# Fitting a nanobody to the strands and loops of a DUF6894 protein

A surface that mixes greasy and charged side chains poses a chemical problem: a binder must cover the hydrophobic groups without stranding polar ones away from water. The target here, a DUF6894 domain-containing protein from Bosea, offers such a site, with methionine, valine and leucine lying among acidic and basic residues.

Target sequence: MPKYRFMTDDGDTLDLNPDWLDFPDDKAAIREAQRALADMARDSLPDGPHRVMRVVVEVVGGGVVYQASLEFNGEASSDMRAKANAGFAHGNGKLT

Starting nanobody (VHH): DVQLQESGGGSVQAGGSLTLSCTASGLISSIFFMGWYRQAPGKERELIATISTKGSTKYKDSVQGRFIITRDNTGDNTKSTVTLQMNRLKPEDTAVYYCNTLSLETLEYTWGQGTRVTVSS

Predicted starting complex, target first:
Amino acid sequence: MPKYRFMTDDGDTLDLNPDWLDFPDDKAAIREAQRALADMARDSLPDGPHRVMRVVVEVVGGGVVYQASLEFNGEASSDMRAKANAGFAHGNGKLT
Amino acid sequence: DVQLQESGGGSVQAGGSLTLSCTASGLISSIFFMGWYRQAPGKERELIATISTKGSTKYKDSVQGRFIITRDNTGDNTKSTVTLQMNRLKPEDTAVYYCNTLSLETLEYTWGQGTRVTVSS
């Protein structure tokens, strides 16, 4: 079987896996990379307002064959109003 | 269009220390990672240490606890410098050490020219 490795960045931790894994073809490896990216998103959200998550797939003898990323952007209404009215408690606004 | 410059190699007796340095310049915002590899005579090149953009580190088992990779966050946006502090060196650490990065813009690796480390007993 061709050998692939999956390098990942979940926005906090870069994981360069030195081990090569067997997959029957690029399509199978790419599908696994997409699943891993989805799992990163599930595990990392909602832990912050902005996050970029990446996966890079490499095959022995062929270099990088696939790269994908997800970018999350979120903003709470309290941050949107972080002026003016002033003074909400988190999730329970009084901002003031 | 990332350029790498390595320094810090040399000869040392077993138990000694060396510090390697690698400076990336050019389009450094596209860098996926920076890491250190080594190649001993007659052996394959092996990854020994990596550092993420957030400063998280990972080490090969044979160097864990002896080698420390750090990143210089001095605020110069045109360069990124990574150091490898090598402590309690052993003769089996003798190798050519390479800095390596992957550009997400070109999907190409850039390798340093290599710096030789010799550890004598």
């Amino acid at each position: 079987m061709p050998k692939y490795r999956f390098m990942t960045d979940d926005g906090d931790t870069l994981d360069l896996n030195p081990d090569w894994l067997d997959f029957p073809d690029d399509k199978a490896a790419i599908r696994e990379a997409q699943r891993a990216l989805a799992d990163m998103a599930r595990d990392s959200l909602p832990d912050g307002p902005h996050r970029v998550m990446r996966v890079v797939v490499e095959v022995v003898g062929g270099g990088v064959v696939y790269q994908a990323s997800l970018e999350f952007n979120g903003e709470a209404s309290s941050d949107m109003r972080a002026k003016a009215n002033a003074g909400f408690a988190h999730g329970n606004g009084k901002l003031t | 269009d990332v350029q790498l410059q390595e320094s810090g190699g040399g000869s040392v007796q077993a138990g000694g220390s060396l510090t390697l340095s690698c400076t990336a310049s050019g389009l450094i915002s596209s860098i996926f990672f920076m890491g250190w590899y080594r190649q001993a005579p007659g052996k394959e090149r092996e990854l020994i240490a990596t550092i993420s953009t957030k400063g998280s580190t990972k080490y090969k088992d044979s160097v864990q606890g002896r080698f420390i990779i750090t990143r210089d966050n001095t605020g110069d946006n045109t360069k990124s410098t990574v150091t490898l502090q090598m402590n309690r060196l052993k003769p089996e650490d003798t190798a050519v050490y390479y800095c390596n990065t992957l550009s997400l813009e070109t999907l190409e690796y850039t390798w340093g020219q290599g710096t030789r480390v010799t550890v004598s007993s």

All structures and binding outcomes are computed, and none has been checked by experiment. Numbering is sequential along each chain rather than by an antibody scheme. Mutations are always in the binder, and each candidate is made from, and compared with, the best design so far.

## CDR2 and the flanking loops

Q: Binder I51, in CDR2, only grazes target L14. What does I51Y do?

A: Predicted binding is about unchanged, and the mutation is not kept. Y51 makes no lasting target contact, so its ring probably has little to offer.

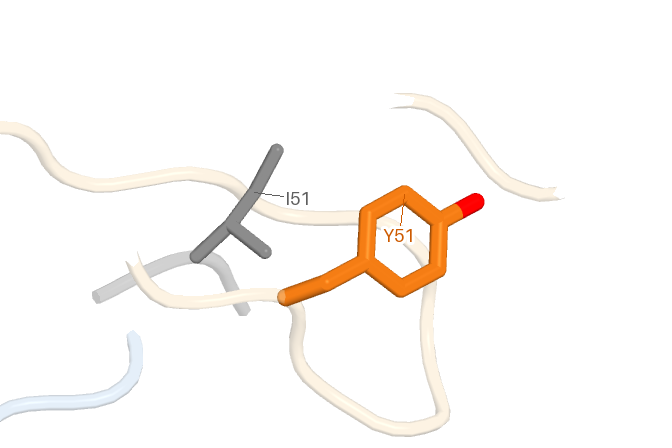
I51Y, with no target residue near enough to draw; close-ups show old side chains in gray, new ones in orange and target residues in blue. Only one of the repeated predictions is pictured each time, with dashes for its possible hydrogen bonds; some don't hold up in repeat predictions, and the text doesn't count them.

Q: F33 in CDR1 rests on target L14 and L16, and L104 in CDR3 on target Q67. How does F33I/L104Q fare?

A: It is expected to be a weaker binder. No reliable pose emerges. Losing either the ring or the nonpolar leucine could be responsible.

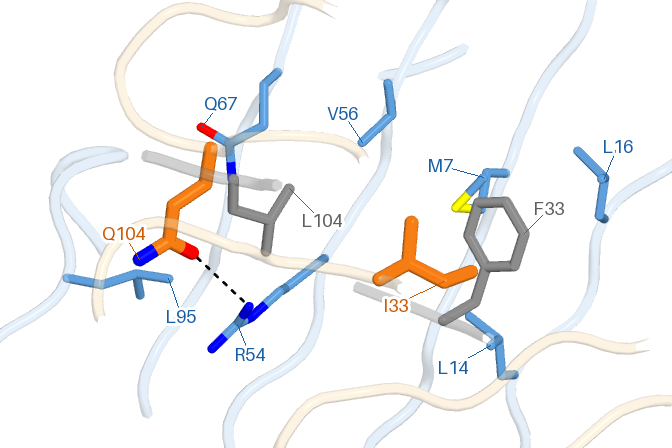
F33I/L104Q with target L14, L16, R54, V56 and Q67.

Q: T57 in CDR2 has no steady contact with the target. What follows from T57Y?

A: The modelled interface improves, and Y57 is carried forward. It only brushes target D12, T13 and L14, but binder S52 and S56 gain hydrogen bonds to target D9, and S56 another to the target G11 backbone. Binder Y109 loses its bond to target R5. The benefit may come indirectly, from better seating of CDR2.

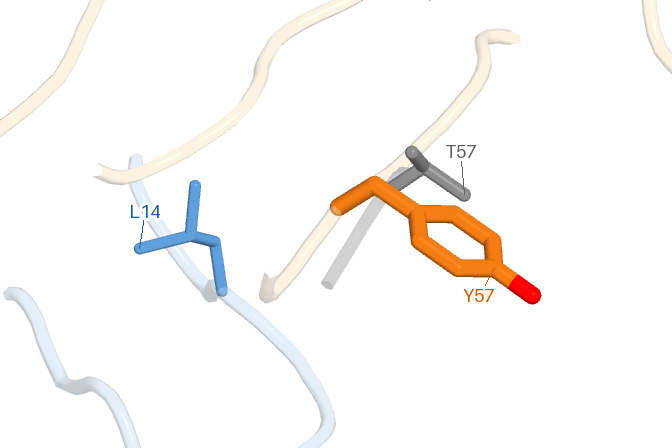
T57Y near target L14, with the old binder laid onto the new pose.

Q: Binder L104 now lies against target R54, V56 and Q67. What is the effect of L104D?

A: Predicted binding is sharply reduced, with no dependable pose. Although an arginine is nearby, aspartate probably cannot replace leucine's packing and is costly to bury beside a valine.

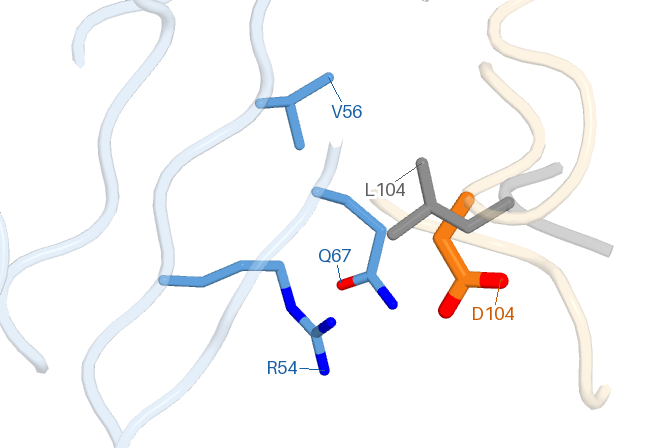
L104D laid onto the earlier pose, with target R54, V56 and Q67.

Q: Binder S56 hydrogen-bonds to target D9 and the backbone of G11 and D12, and packs against target residues 12 to 14. What about S56D?

A: It is predicted to weaken binding, and the complex becomes uncertain. A likely cause is that a hydrogen-bond donor gives way to a negative charge beside two target aspartates.

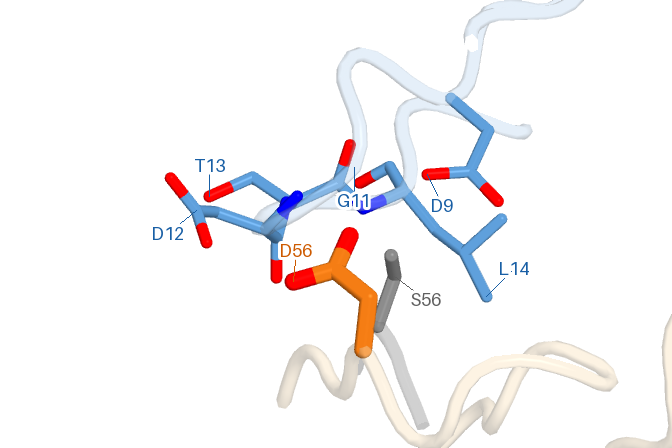
S56D laid onto the earlier pose, with target D9, G11, D12, T13 and L14.

Q: Binder S52 bonds to target D9 and touches L14, while binder Y57 skims target residues 12 to 14. How does S52T/Y57H compare?

A: The modelled interface deteriorates, and the binder cannot be placed with confidence. Threonine's extra methyl might crowd the loop, or histidine might seat it less well; the two are not separated.

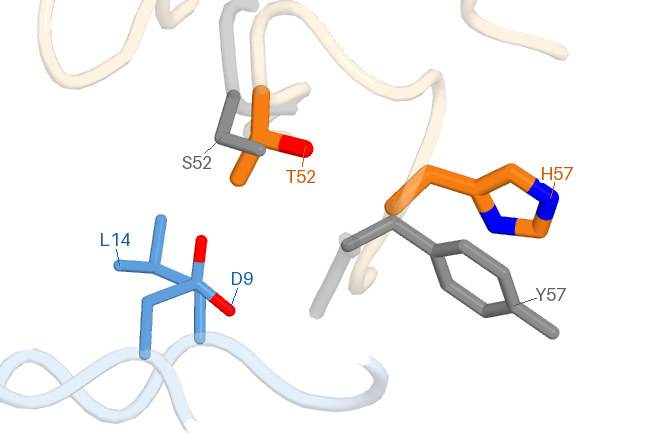
S52T/Y57H with target D9 and L14.

## Across the target's strands

Q: Binder F33 contacts target L16, and binder S52 target D9 and L14. In CDR3, L102 contacts target V64, and L104 target R54, V56 and Q67. What does F33V/S52G/L102R/L104Q do?

A: It is expected to be a much weaker binder, and no trustworthy pose is found. A ring and a hydroxyl vanish while two leucines turn polar, so no single mutation can be blamed.

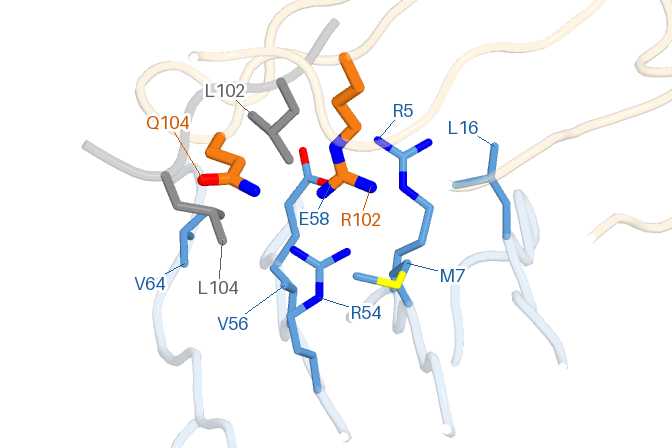
L102R and L104Q with target R5, R54, V56, E58 and V64.

Q: Binder L104 covers target R54, V56 and Q67, and Y109 in CDR3 hydrogen-bonds to target E58. What happens with L104R/Y109K?

A: Predicted binding falls steeply, leaving the pose unresolved. The new arginine may be repelled by target R54, and lysine may be a poor substitute for tyrosine despite the nearby glutamate.

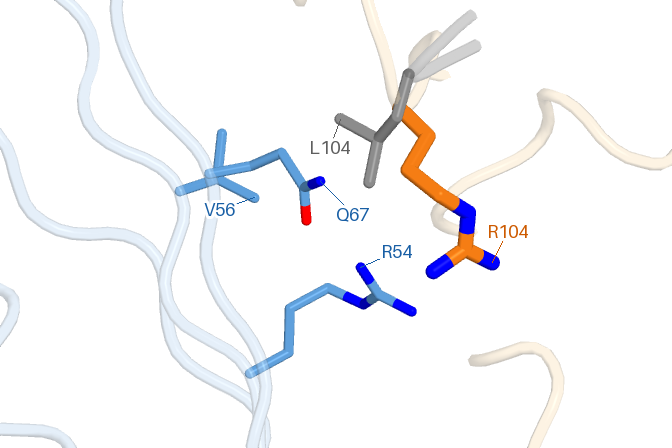
L104R laid onto the earlier pose, with target R54, V56 and Q67.

Q: F32 in CDR1 spans target L14, L16, R54 and V56. How does F32I fare?

A: It is predicted to weaken binding, and no convincing pose remains. Isoleucine is still hydrophobic, which suggests that the ring's breadth matters for bridging the target's loop and strand.

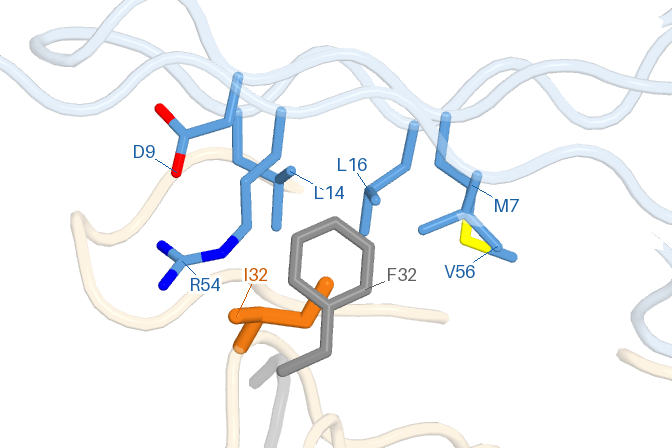
F32I with target M7, D9, L14, L16, R54 and V56.

## Around target L14, L16 and V64

Q: Binder F33 and T50 (CDR2) both touch target L16. Binder S56 grips the target from D9 to L14, and binder L104 meets target R54, V56 and Q67. What comes of F33I/T50A/S56T/L104I?

A: The modelled interface deteriorates. I33 shifts to target L14, A50 hardly reaches either leucine, and I104 retains only target R54. T56 keeps the bond to target D9 but loses the backbone bonds. New packing elsewhere apparently does not offset these losses.

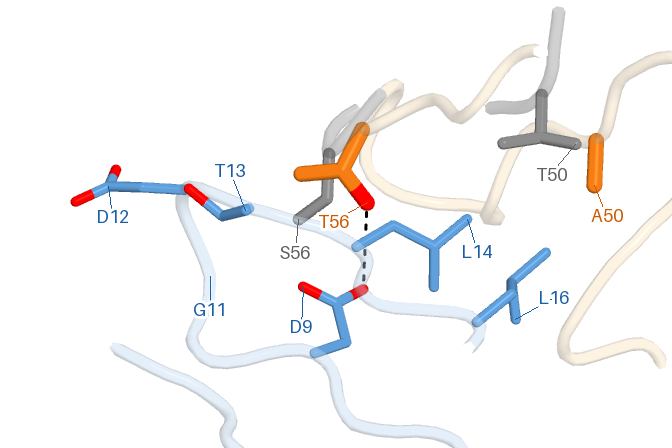
S56T and T50A with target D9, G11, D12, T13, L14 and L16.

Q: Binder F33 sits against target L16. What does F33Y change?

A: Predicted binding is improved, and Y33 is kept. It reaches both target L14 and L16, while binder T50 gains a hydrogen bond to the target L14 backbone and binder L47 meets target L16. A few other contacts lapse. Keeping the ring while adding a hydroxyl may help the binder settle around these leucines.

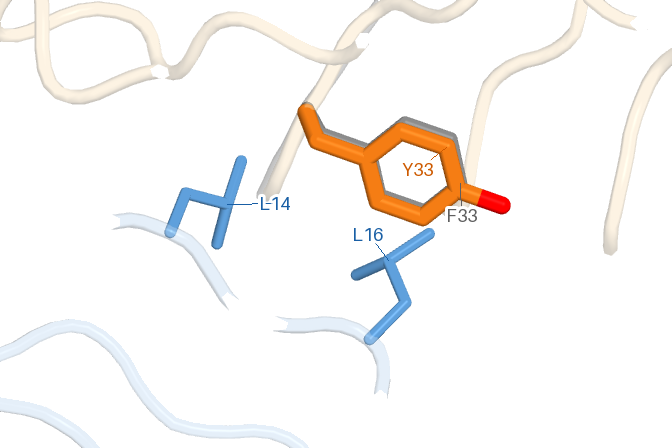
F33Y with target L14 and L16.

Q: Binder S52 now lightly touches target D9 and L14, and binder L102 packs against target V64. What is expected of S52R/L102W?

A: It is expected to be a far weaker binder, with no credible pose. Both replacements are much larger, so crowding at either position is plausible.

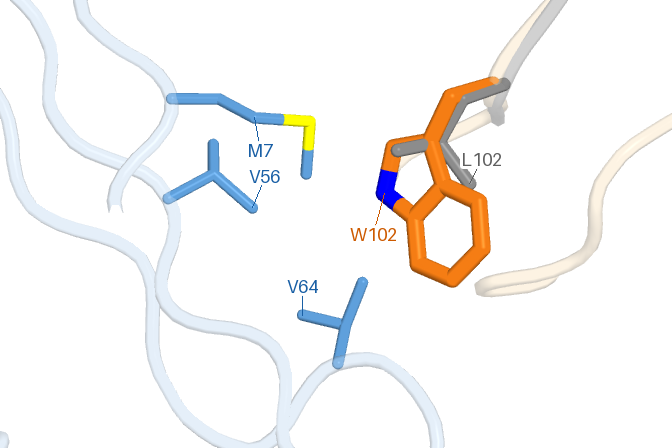
L102W laid onto the earlier pose, with target M7, V56 and V64.

Q: K54 in CDR2, initially salt-bridged to target D12, now has no steady contact. L107 in CDR3 touches target V64. How does K54G/L107F compare?

A: It is predicted to strengthen binding, and both mutations stay. G54 makes no steady contact, while F107 covers target V64 and Q67. Binder F32 gains target D9 and L16, though binder T50 loses its backbone bond. The broader ring may help, but so may the glycine's flexibility.

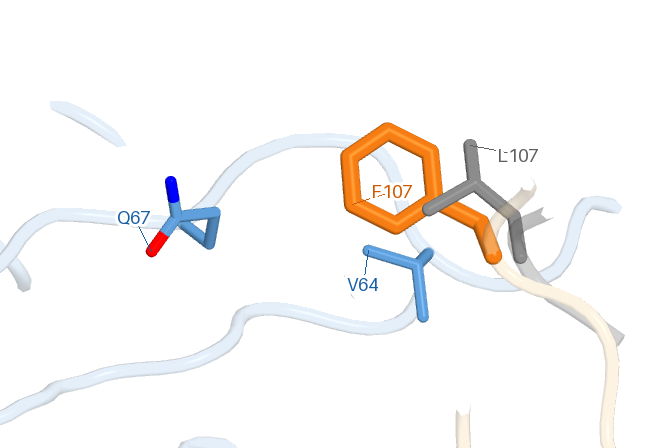
L107F with target V64 and Q67.

Q: Binder L102 still rests on target V64. What does L102D do?

A: Predicted binding is greatly reduced, and the docking becomes unreliable. A carboxylate against valine probably sheds water without gaining a polar partner.

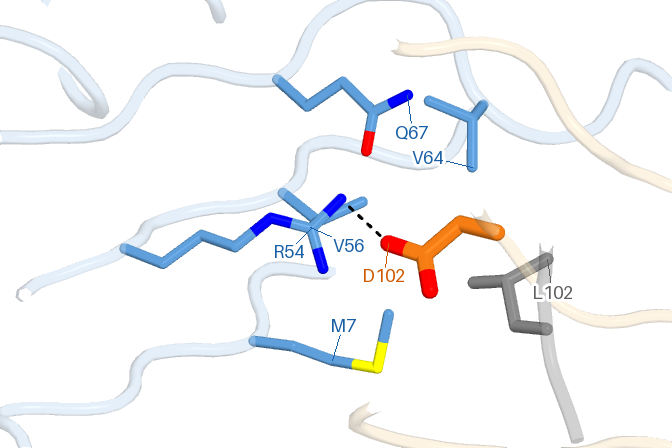
L102D with target M7, R54, V56, V64 and Q67.

Q: Binder L104 contacts target R54 and Q67, and binder F107 target V64 and Q67. How does L104I/F107L fare?

A: The modelled interface deteriorates. L107 keeps both partners, but I104 loses target Q67, and binder Y57 loses a backbone hydrogen bond to target L14. Isoleucine's branching or the missing ring could loosen the fit.

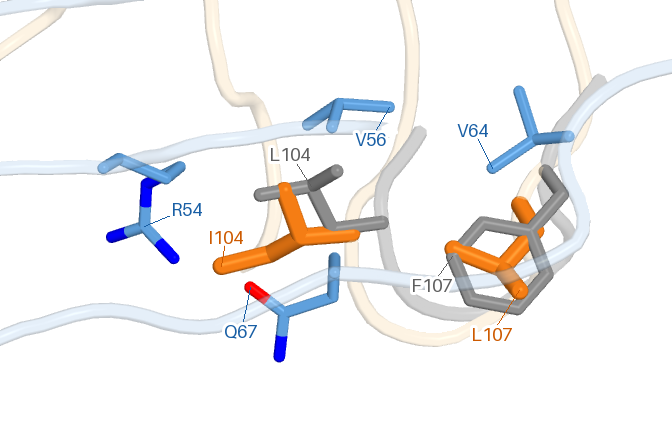
L104I/F107L with target R54, V56, V64 and Q67.

Q: Binder T50 touches target L16, and Y57 pairs backbone to backbone with target D12 and L14. I31 (CDR1) and E105 (CDR3) lack steady contacts. What follows from I31L/T50I/Y57L/E105V?

A: It is expected to be a stronger binder, and all four are kept. I50 packs against both target L14 and L16, L57 preserves the backbone pairing, and L31 and V105 make no steady contact. Added hydrophobic cover at position 50 is a plausible contributor, though it is not isolated.

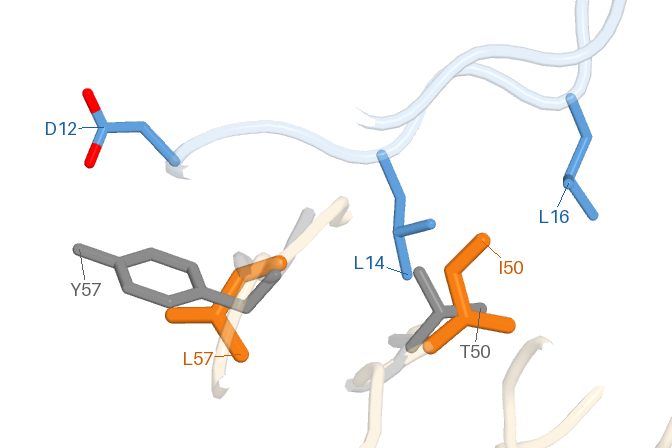
Y57L and T50I with target D12, L14 and L16.

## What this target wants from a binder

That candidate is the best overall, carrying I31L/F33Y/T50I/K54G/T57L/E105V/L107F relative to the start. Its predicted binding is greatly improved, although confidence in the modelled interface is only moderate.

Final sequence: DVQLQESGGGSVQAGGSLTLSCTASGLISSLFYMGWYRQAPGKERELIAIISTGGSLKYKDSVQGRFIITRDNTGDNTKSTVTLQMNRLKPEDTAVYYCNTLSLVTFEYTWGQGTRVTVSS

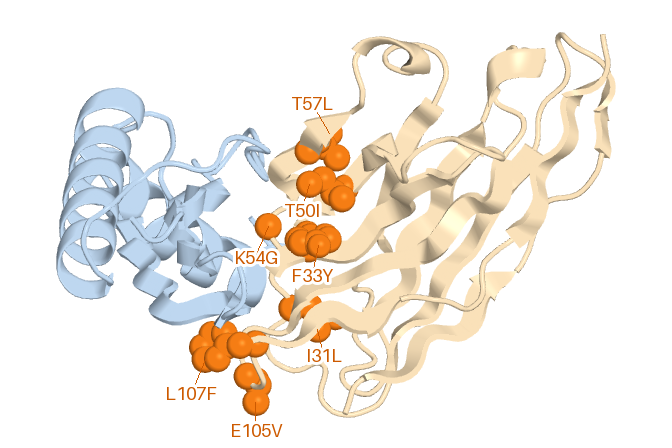
The final complex, with the target pale blue, the binder pale orange and side chains that differ from the start as orange spheres.

The predictions favor hydrophobic cover over the target's strands and leucines. Binder F32 bridges target M7, L14, R54 and V56, and aromatic Y33 and nonpolar I50 cover target L16. In CDR3, leucines at 102 and 104, joined by F107, cover target V64, R54 and Q67, while Y109 hydrogen-bonds to target R5 and E58.

Beside target D9, G11 and D12, the models favor small hydroxyl side chains at binder positions 52 and 56. Position 57 bonds through its backbone and accommodates tyrosine or leucine.

The predictions argue against aspartate at binder 56, 102 or 104, and against replacing the ring at 32 with isoleucine. Bulky residues at 52 or 102, positive charges in these CDR3 contacts and loss of the ring at 33 also look unfavorable, though these are tested only in combination.